The target is ribosomal protein S11 from Nemaliophycidae.

Target sequence: MQFQNKKIGVVFVLFTANNTFYSLTNFKGEVLFSISAGSQRTKNLKKIVSSTIYITVLKLAKYLQVKKFTHIHVKMKGLSKTKKLIIKAFYYVGLEVLTLQDITSFPHNGCRKKGVRRI

Starting minibinder: SDEDAERLYRWIARDPVNGRLLNQILDFLREEAAKYGISEDDVRLIRNVVITAVGINLMQGRTMEEIYDQMLEIIRQAVQIIRELANQ

Predicted starting complex, target first:
Amino acid sequence: MQFQNKKIGVVFVLFTANNTFYSLTNFKGEVLFSISAGSQRTKNLKKIVSSTIYITVLKLAKYLQVKKFTHIHVKMKGLSKTKKLIIKAFYYVGLEVLTLQDITSFPHNGCRKKGVRRI
Amino acid sequence: SDEDAERLYRWIARDPVNGRLLNQILDFLREEAAKYGISEDDVRLIRNVVITAVGINLMQGRTMEEIYDQMLEIIRQAVQIIRELANQ
């Protein structure tokens, strides 16, 4: 598969307990740009959910704009609740999303350590 | 889109107190953008992010007073990020 017009990218979003990782790849999986958002959480424990998400979406949108990407496929792995917030943020800031896919592994409930840390 | 963000702005501003506080937040964005020479296109992008963050937090039951300082911080971070990307 060959991307000759360079207007379509793949955004991979990985949710972990403490971090959200974003990467932009081409269709071959080569990482063109990546952002880690874990160290960007607010300094207050009383935080607004998703502040880091909005900042990271801004970074991504600006990078896509500068590199002239027009459309993206989004693949998300991890907790699905924040997926809706990110999707809304993508649309409100004007990203053109072609597909949305949850690629959390099968089993997606994390049968291998999902409940090790009950907090 | 810009149209979606404008609709969300109007939804927020239907409450006059919330509208006033949002406008104060957006005035801060304008001041920061002027201080650092941020382009109008980039200001519009940051504005849309702020309106989105405010709207979603209000829909989740937070108040403008609870989120005000965090929106200012989002603006500072956004302006810094845009400046760094423009230097590439």

None of these binders has been made or tested; all structures and binding effects are computed predictions.

The first variant applies Val49→Tyr to binder helix 3, where the valine rests against target Tyr54, Leu58 and Val93. The predicted direction for binding is sharply downward, so the starting design remains the current lead. No reliable bound arrangement emerges, probably because a tyrosine ring cannot fit the hydrophobic space that valine fills.

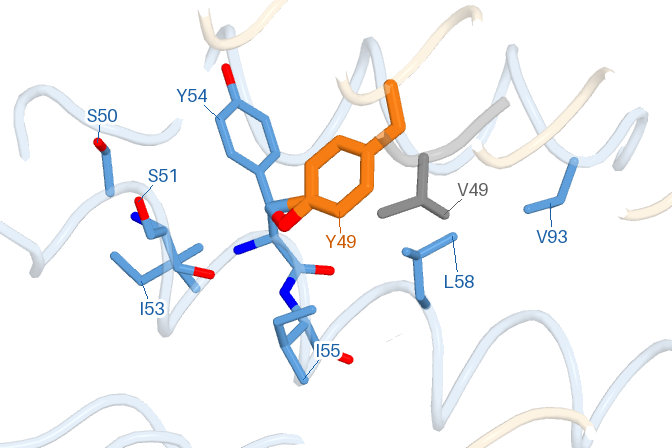
Val49→Tyr, with the old side chain in gray, the new one in orange, and target residues including Tyr54, Leu58 and Val93 in blue. Here and below, any dashes link polar atoms that lie close in one sampled model; the text follows the consensus of the predictions, so the two can differ.

Arg62→Trp changes a binder loop residue that only grazes target Lys47 and Ile48. Predicted binding improves, and this variant becomes the current lead. The tryptophan lies against target Lys46, Lys47 and Ile48. Its broad ring likely covers the nonpolar parts of these side chains, and removing a positive charge beside the lysines may also help.

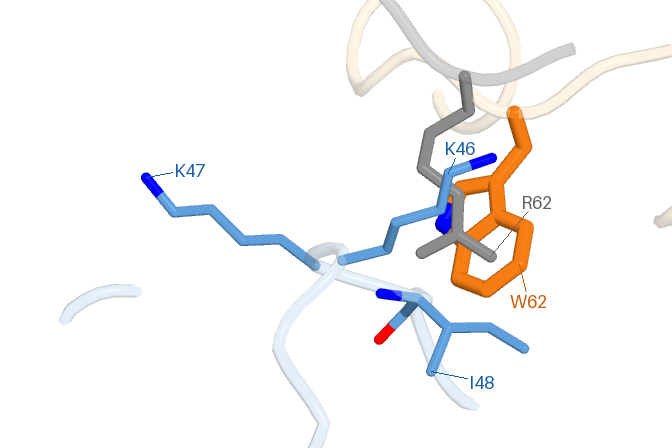
Arg62→Trp beside target Lys46, Lys47 and Ile48.

Gln70→Leu, in binder helix 4, replaces a glutamine that hydrogen-bonds to the backbone of target Val49. The expected effect on affinity is detrimental, and the edit is dropped. Leucine merely brushes target Ser51, which seems a poor exchange for the hydrogen bond.

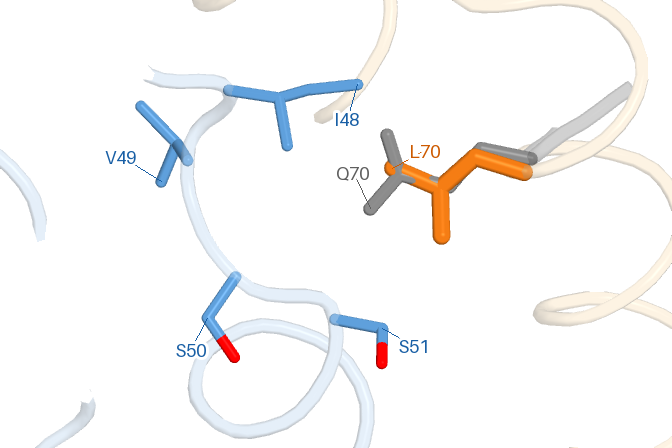
Gln70→Leu with target Ile48, Val49, Ser50 and Ser51.

Ala53→Ser adds a hydroxyl where binder helix 3 meets target Tyr54. In a word, the prediction is worse, and by a wide margin, so alanine stays. The variant has no dependable placement on the target. Burying a polar group against the ring without a good hydrogen-bond partner is a plausible cost.

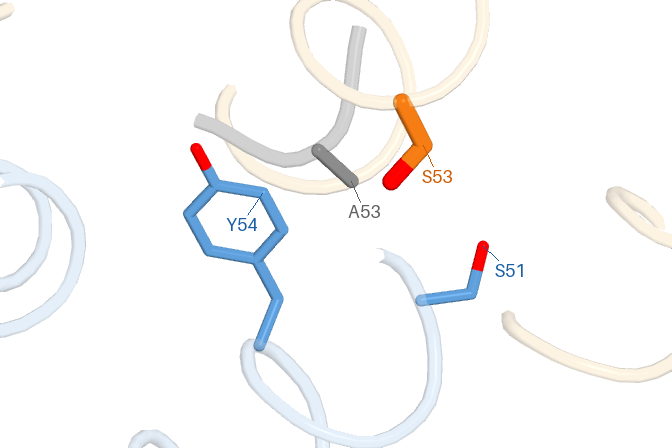
Ala53→Ser with target Ser51 and Tyr54.

Ile82→Glu puts an acid in binder helix 4, where isoleucine leans on target Lys62. Against the target, this variant is predicted to perform far worse than the current lead and is set aside. Although glutamate might pair with lysine, no convincing complex results. The nonpolar contact, presumably with the lysine's carbon chain, appears more valuable here than an opposite charge.

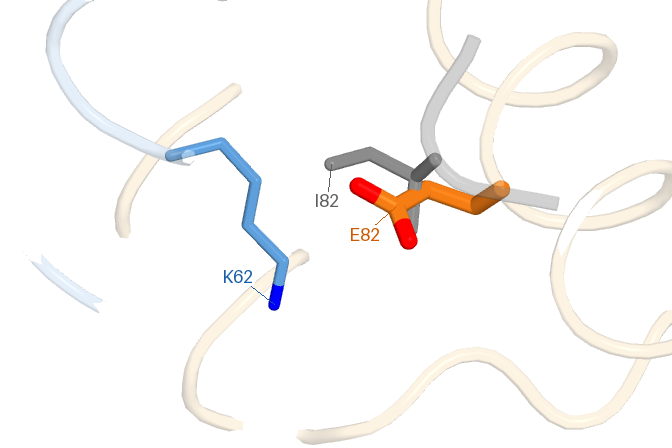
Ile82→Glu near target Lys62, with the variant laid onto the earlier design's pose.

Leu45→His alters a binder helix 3 residue nestled against target Leu58, Ala61 and Lys62. Modelled binding heads steeply downward, and the current lead stands. The binder's position becomes uncertain, perhaps because a flat, polar ring is a poor match for this largely hydrophobic patch.

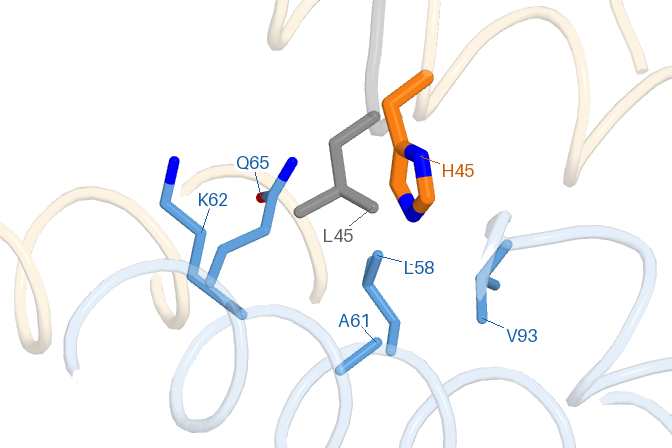
Leu45→His among target Leu58, Ala61, Lys62 and Gln65.

Val49→Tyr comes up again, now in the binder carrying Trp62, with the valine still touching target Tyr54, Leu58 and Val93. Predicted binding worsens greatly, and valine is retained. Again there is no reliable complex, which suggests that the added loop contact cannot offset crowding at this position.

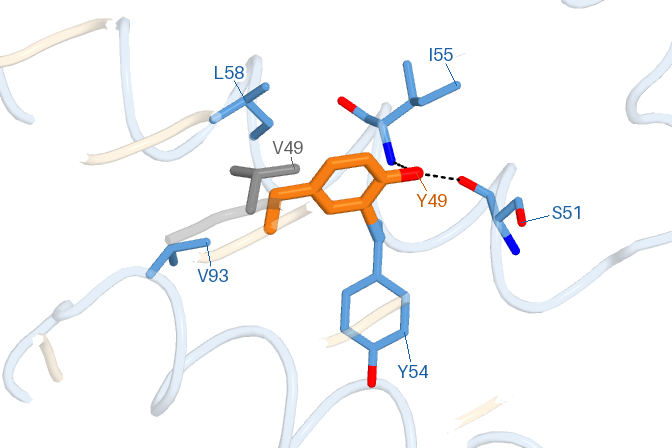
Val49→Tyr with target Tyr54, Ile55, Leu58 and Val93.

Leu45→Asn places a small amide where the binder's leucine meets target Leu58, Ala61 and Lys62. The computed effect on affinity is severely detrimental, so the edit is not kept. No well-defined binding mode is found. Since histidine and asparagine differ in shape but fare alike, lost hydrophobic packing is the likely common cause.

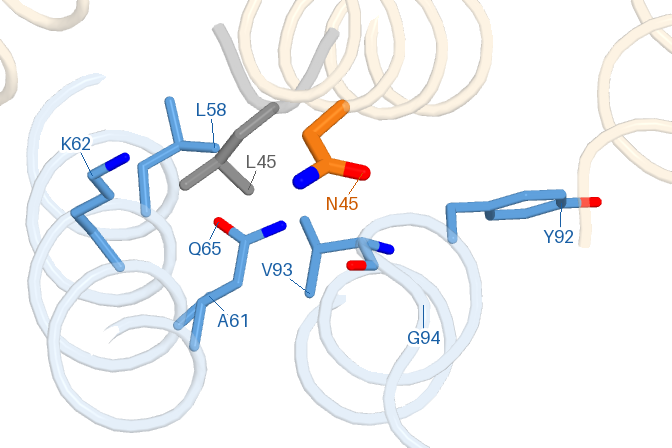
Leu45→Asn with target Leu58, Ala61, Lys62 and Val93.

Ala78→Val enlarges a binder helix 4 residue that lightly touches target Ile55 and Leu58. Put briefly, the prediction is much worse, and alanine remains. The variant cannot be placed with confidence. Light contact need not mean spare room, and valine's branching next to the backbone also suits a helix less well.

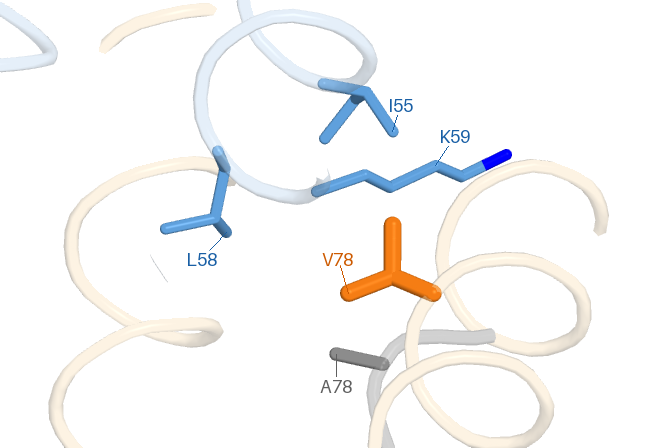
Ala78→Val facing target Ile55, Leu58 and Lys59.

Leu8→Ile swaps isomers in binder helix 1, where leucine sits against target Tyr92. This variant is expected to bind far more weakly than the current lead and goes no further. Its bound arrangement is unresolved. With size and hydrophobicity nearly unchanged, the shifted branch may disturb either the fit to the tyrosine or the binder's own packing.

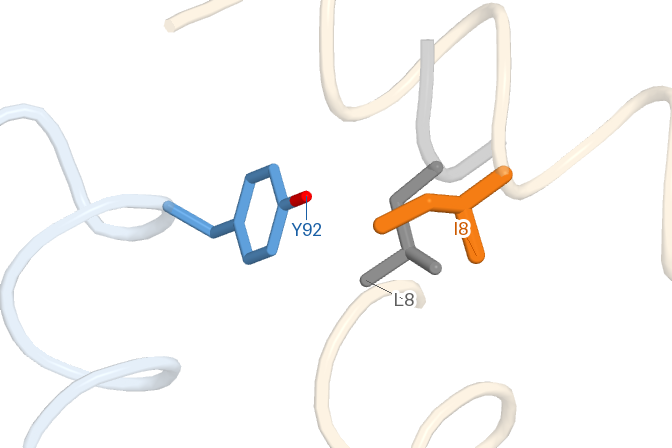
Leu8→Ile next to target Tyr92.

Gln70→Ile returns to the binder glutamine that hydrogen-bonds to the backbone of target Val49. The direction for predicted binding is downward, so glutamine stays. Isoleucine makes no consistent contact with the target. Neither it nor leucine can form a side-chain hydrogen bond, which points to that bond as the glutamine's contribution.

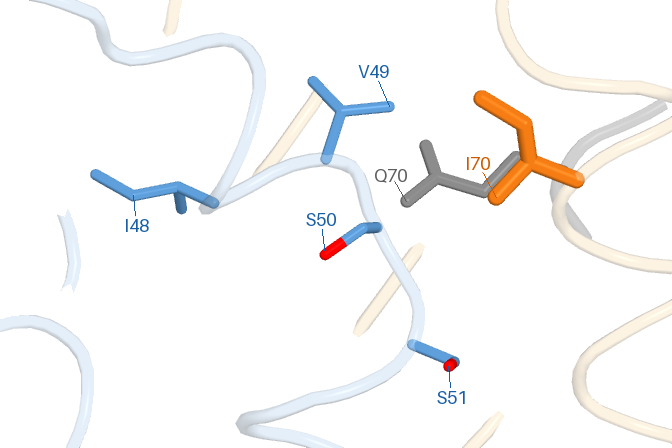
Gln70→Ile alongside target Ile48, Val49, Ser50 and Ser51.

Ala78→Ile replaces the binder alanine that skims target Ile55 and Leu58. Computed binding worsens sharply, leaving the current lead unchanged. As with valine, no trustworthy complex appears, consistent with a site that has little tolerance for larger, branched side chains.

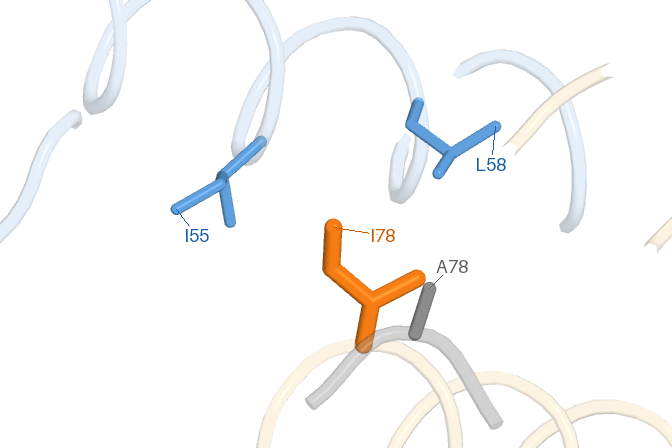
Ala78→Ile with target Ile55 and Leu58.

Ile46→Met changes a binder helix 3 residue in marginal contact with target Leu58. The predicted effect on affinity is strongly detrimental, and the edit is discarded. Methionine holds no steady contact with the target, although binder Ile81 now reaches target Leu58. These small shifts do not explain so large a loss.

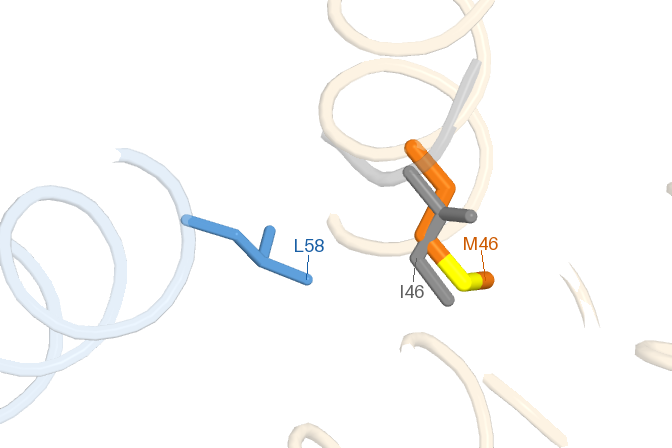
Ile46→Met near target Leu58.

Trp62→Lys exchanges the binder ring that covers target Lys46, Lys47 and Ile48 for a flexible, charged chain. In a word, the forecast is worse, so tryptophan is kept. Lysine finds no lasting contact. Both it and the original arginine trail tryptophan, probably because they offer less packing surface and bring positive charge to an already positive target loop.

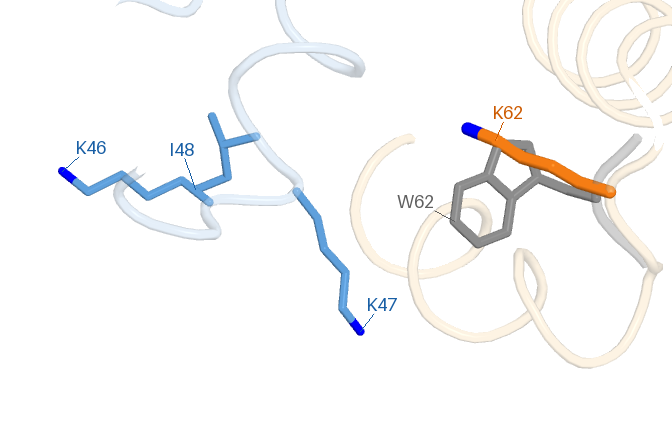
Trp62→Lys beside target Lys46, Lys47 and Ile48.

Asn48→Arg lengthens a binder helix 3 residue that touches target Val93 and hydrogen-bonds to its backbone. Against the target, this variant is predicted to perform far better than the current lead and takes its place, carrying Trp62 along. Arginine keeps both interactions. Elsewhere, binder Thr52, Ile56 and Met59 gain packing against target Val93, Lys88 and Tyr92, respectively, while the backbone hydrogen bond between binder Ser1 and target Tyr91 is lost. The longer side chain may let helix 3 settle more closely while preserving its own hydrogen bond.

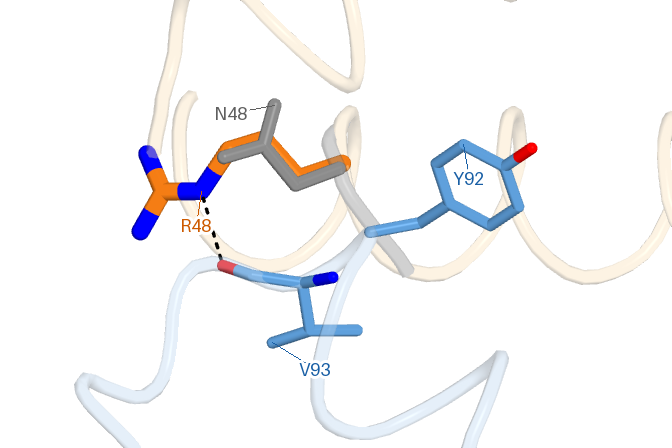
Asn48→Arg with target Tyr92 and Val93.

Asp42→His replaces the acid in binder helix 3 that forms a salt bridge with target Lys62. Predicted binding moves far downward, and aspartate stays. The variant has no clear position on the target, likely because a mostly neutral histidine cannot sustain the charge pair.

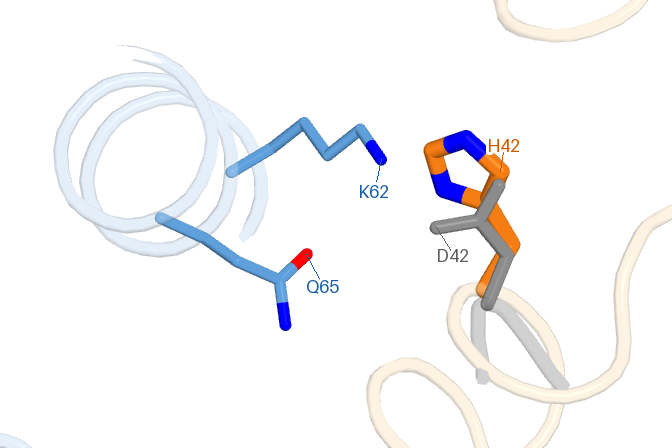
Asp42→His near target Lys62 and Gln65, with the variant superimposed on the earlier design's pose.

Asp42→Tyr puts a large aromatic residue in place of the same binder aspartate, the partner of target Lys62. Modelled binding worsens drastically, and the current lead holds. No credible complex emerges here either. Both replacements remove the negative charge and add bulk, so the lost salt bridge is a likely cause, though crowding may contribute.

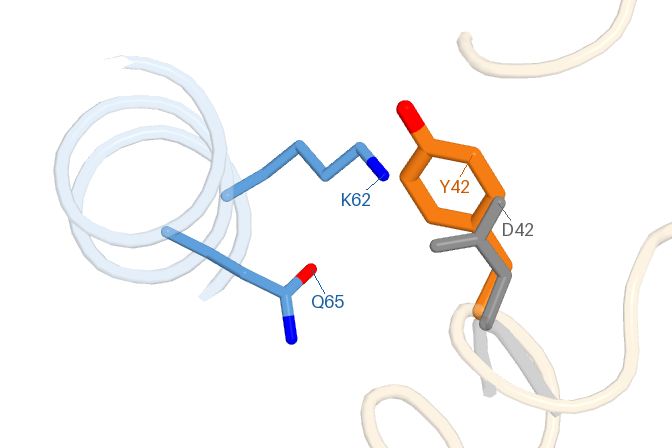
Asp42→Tyr near target Lys62 and Gln65, with the variant laid onto the earlier design's pose.

Asp4→Pro edits the beginning of binder helix 1, where aspartate lies against target Tyr92. The expected effect on affinity is beneficial, and the variant becomes the current lead. Proline contacts both Tyr91 and Tyr92 of the target. Its nonpolar ring probably suits these aromatic side chains better than a carboxylate does, and proline is usually well tolerated in a helix's first turn.

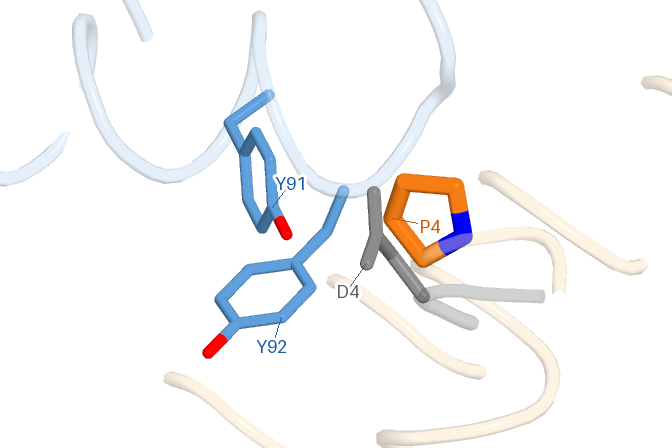
Asp4→Pro with target Tyr91 and Tyr92.

The best design overall combines Arg62→Trp, Asn48→Arg and Asp4→Pro. It is predicted to bind far better than the starting minibinder, and its interface is modelled with confidence.

Final sequence: SDEPAERLYRWIARDPVNGRLLNQILDFLREEAAKYGISEDDVRLIRRVVITAVGINLMQGWTMEEIYDQMLEIIRQAVQIIRELANQ

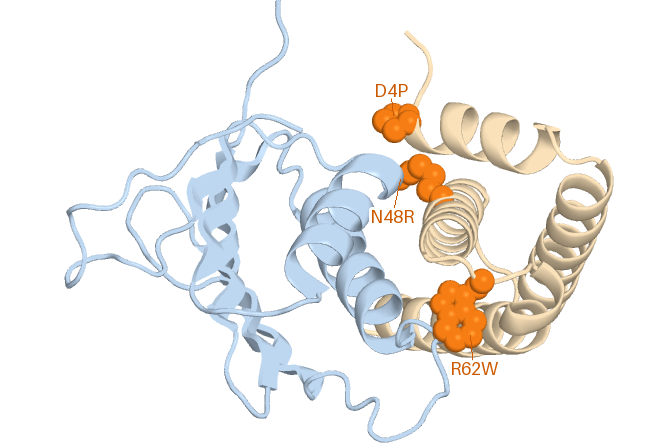
The whole final complex, with the target in pale blue, the binder in pale orange, and binder Pro4, Arg48 and Trp62 as orange spheres.

For this target, the predictions favor a closely fitted nonpolar center, with binder Leu45, Val49 and Ala53 against the target helix bearing Tyr54 and Leu58, and a small Ala78 alongside. Target Lys62 appears to need two kinds of partner: an acid at binder position 42 and hydrophobic packing from binder Leu45 and Ile82. Around target Tyr91, Tyr92 and Val93, the favored binder residues are Pro4 and Leu8 against the tyrosines and Arg48 reaching the backbone, supported by Thr52 and Met59. The target loop from Lys46 to Val49 is best served by an aromatic ring at binder position 62 and a hydrogen-bonding glutamine at 70.

In the binder, the predictions argue against polar replacements at 45, 53 and 82, added bulk at 49 and 78, neutral rings at 42, positive charge at 62 and aliphatic residues at 70. They also favor keeping Leu8 and Ile46, where even conservative hydrophobic swaps carry a large predicted cost.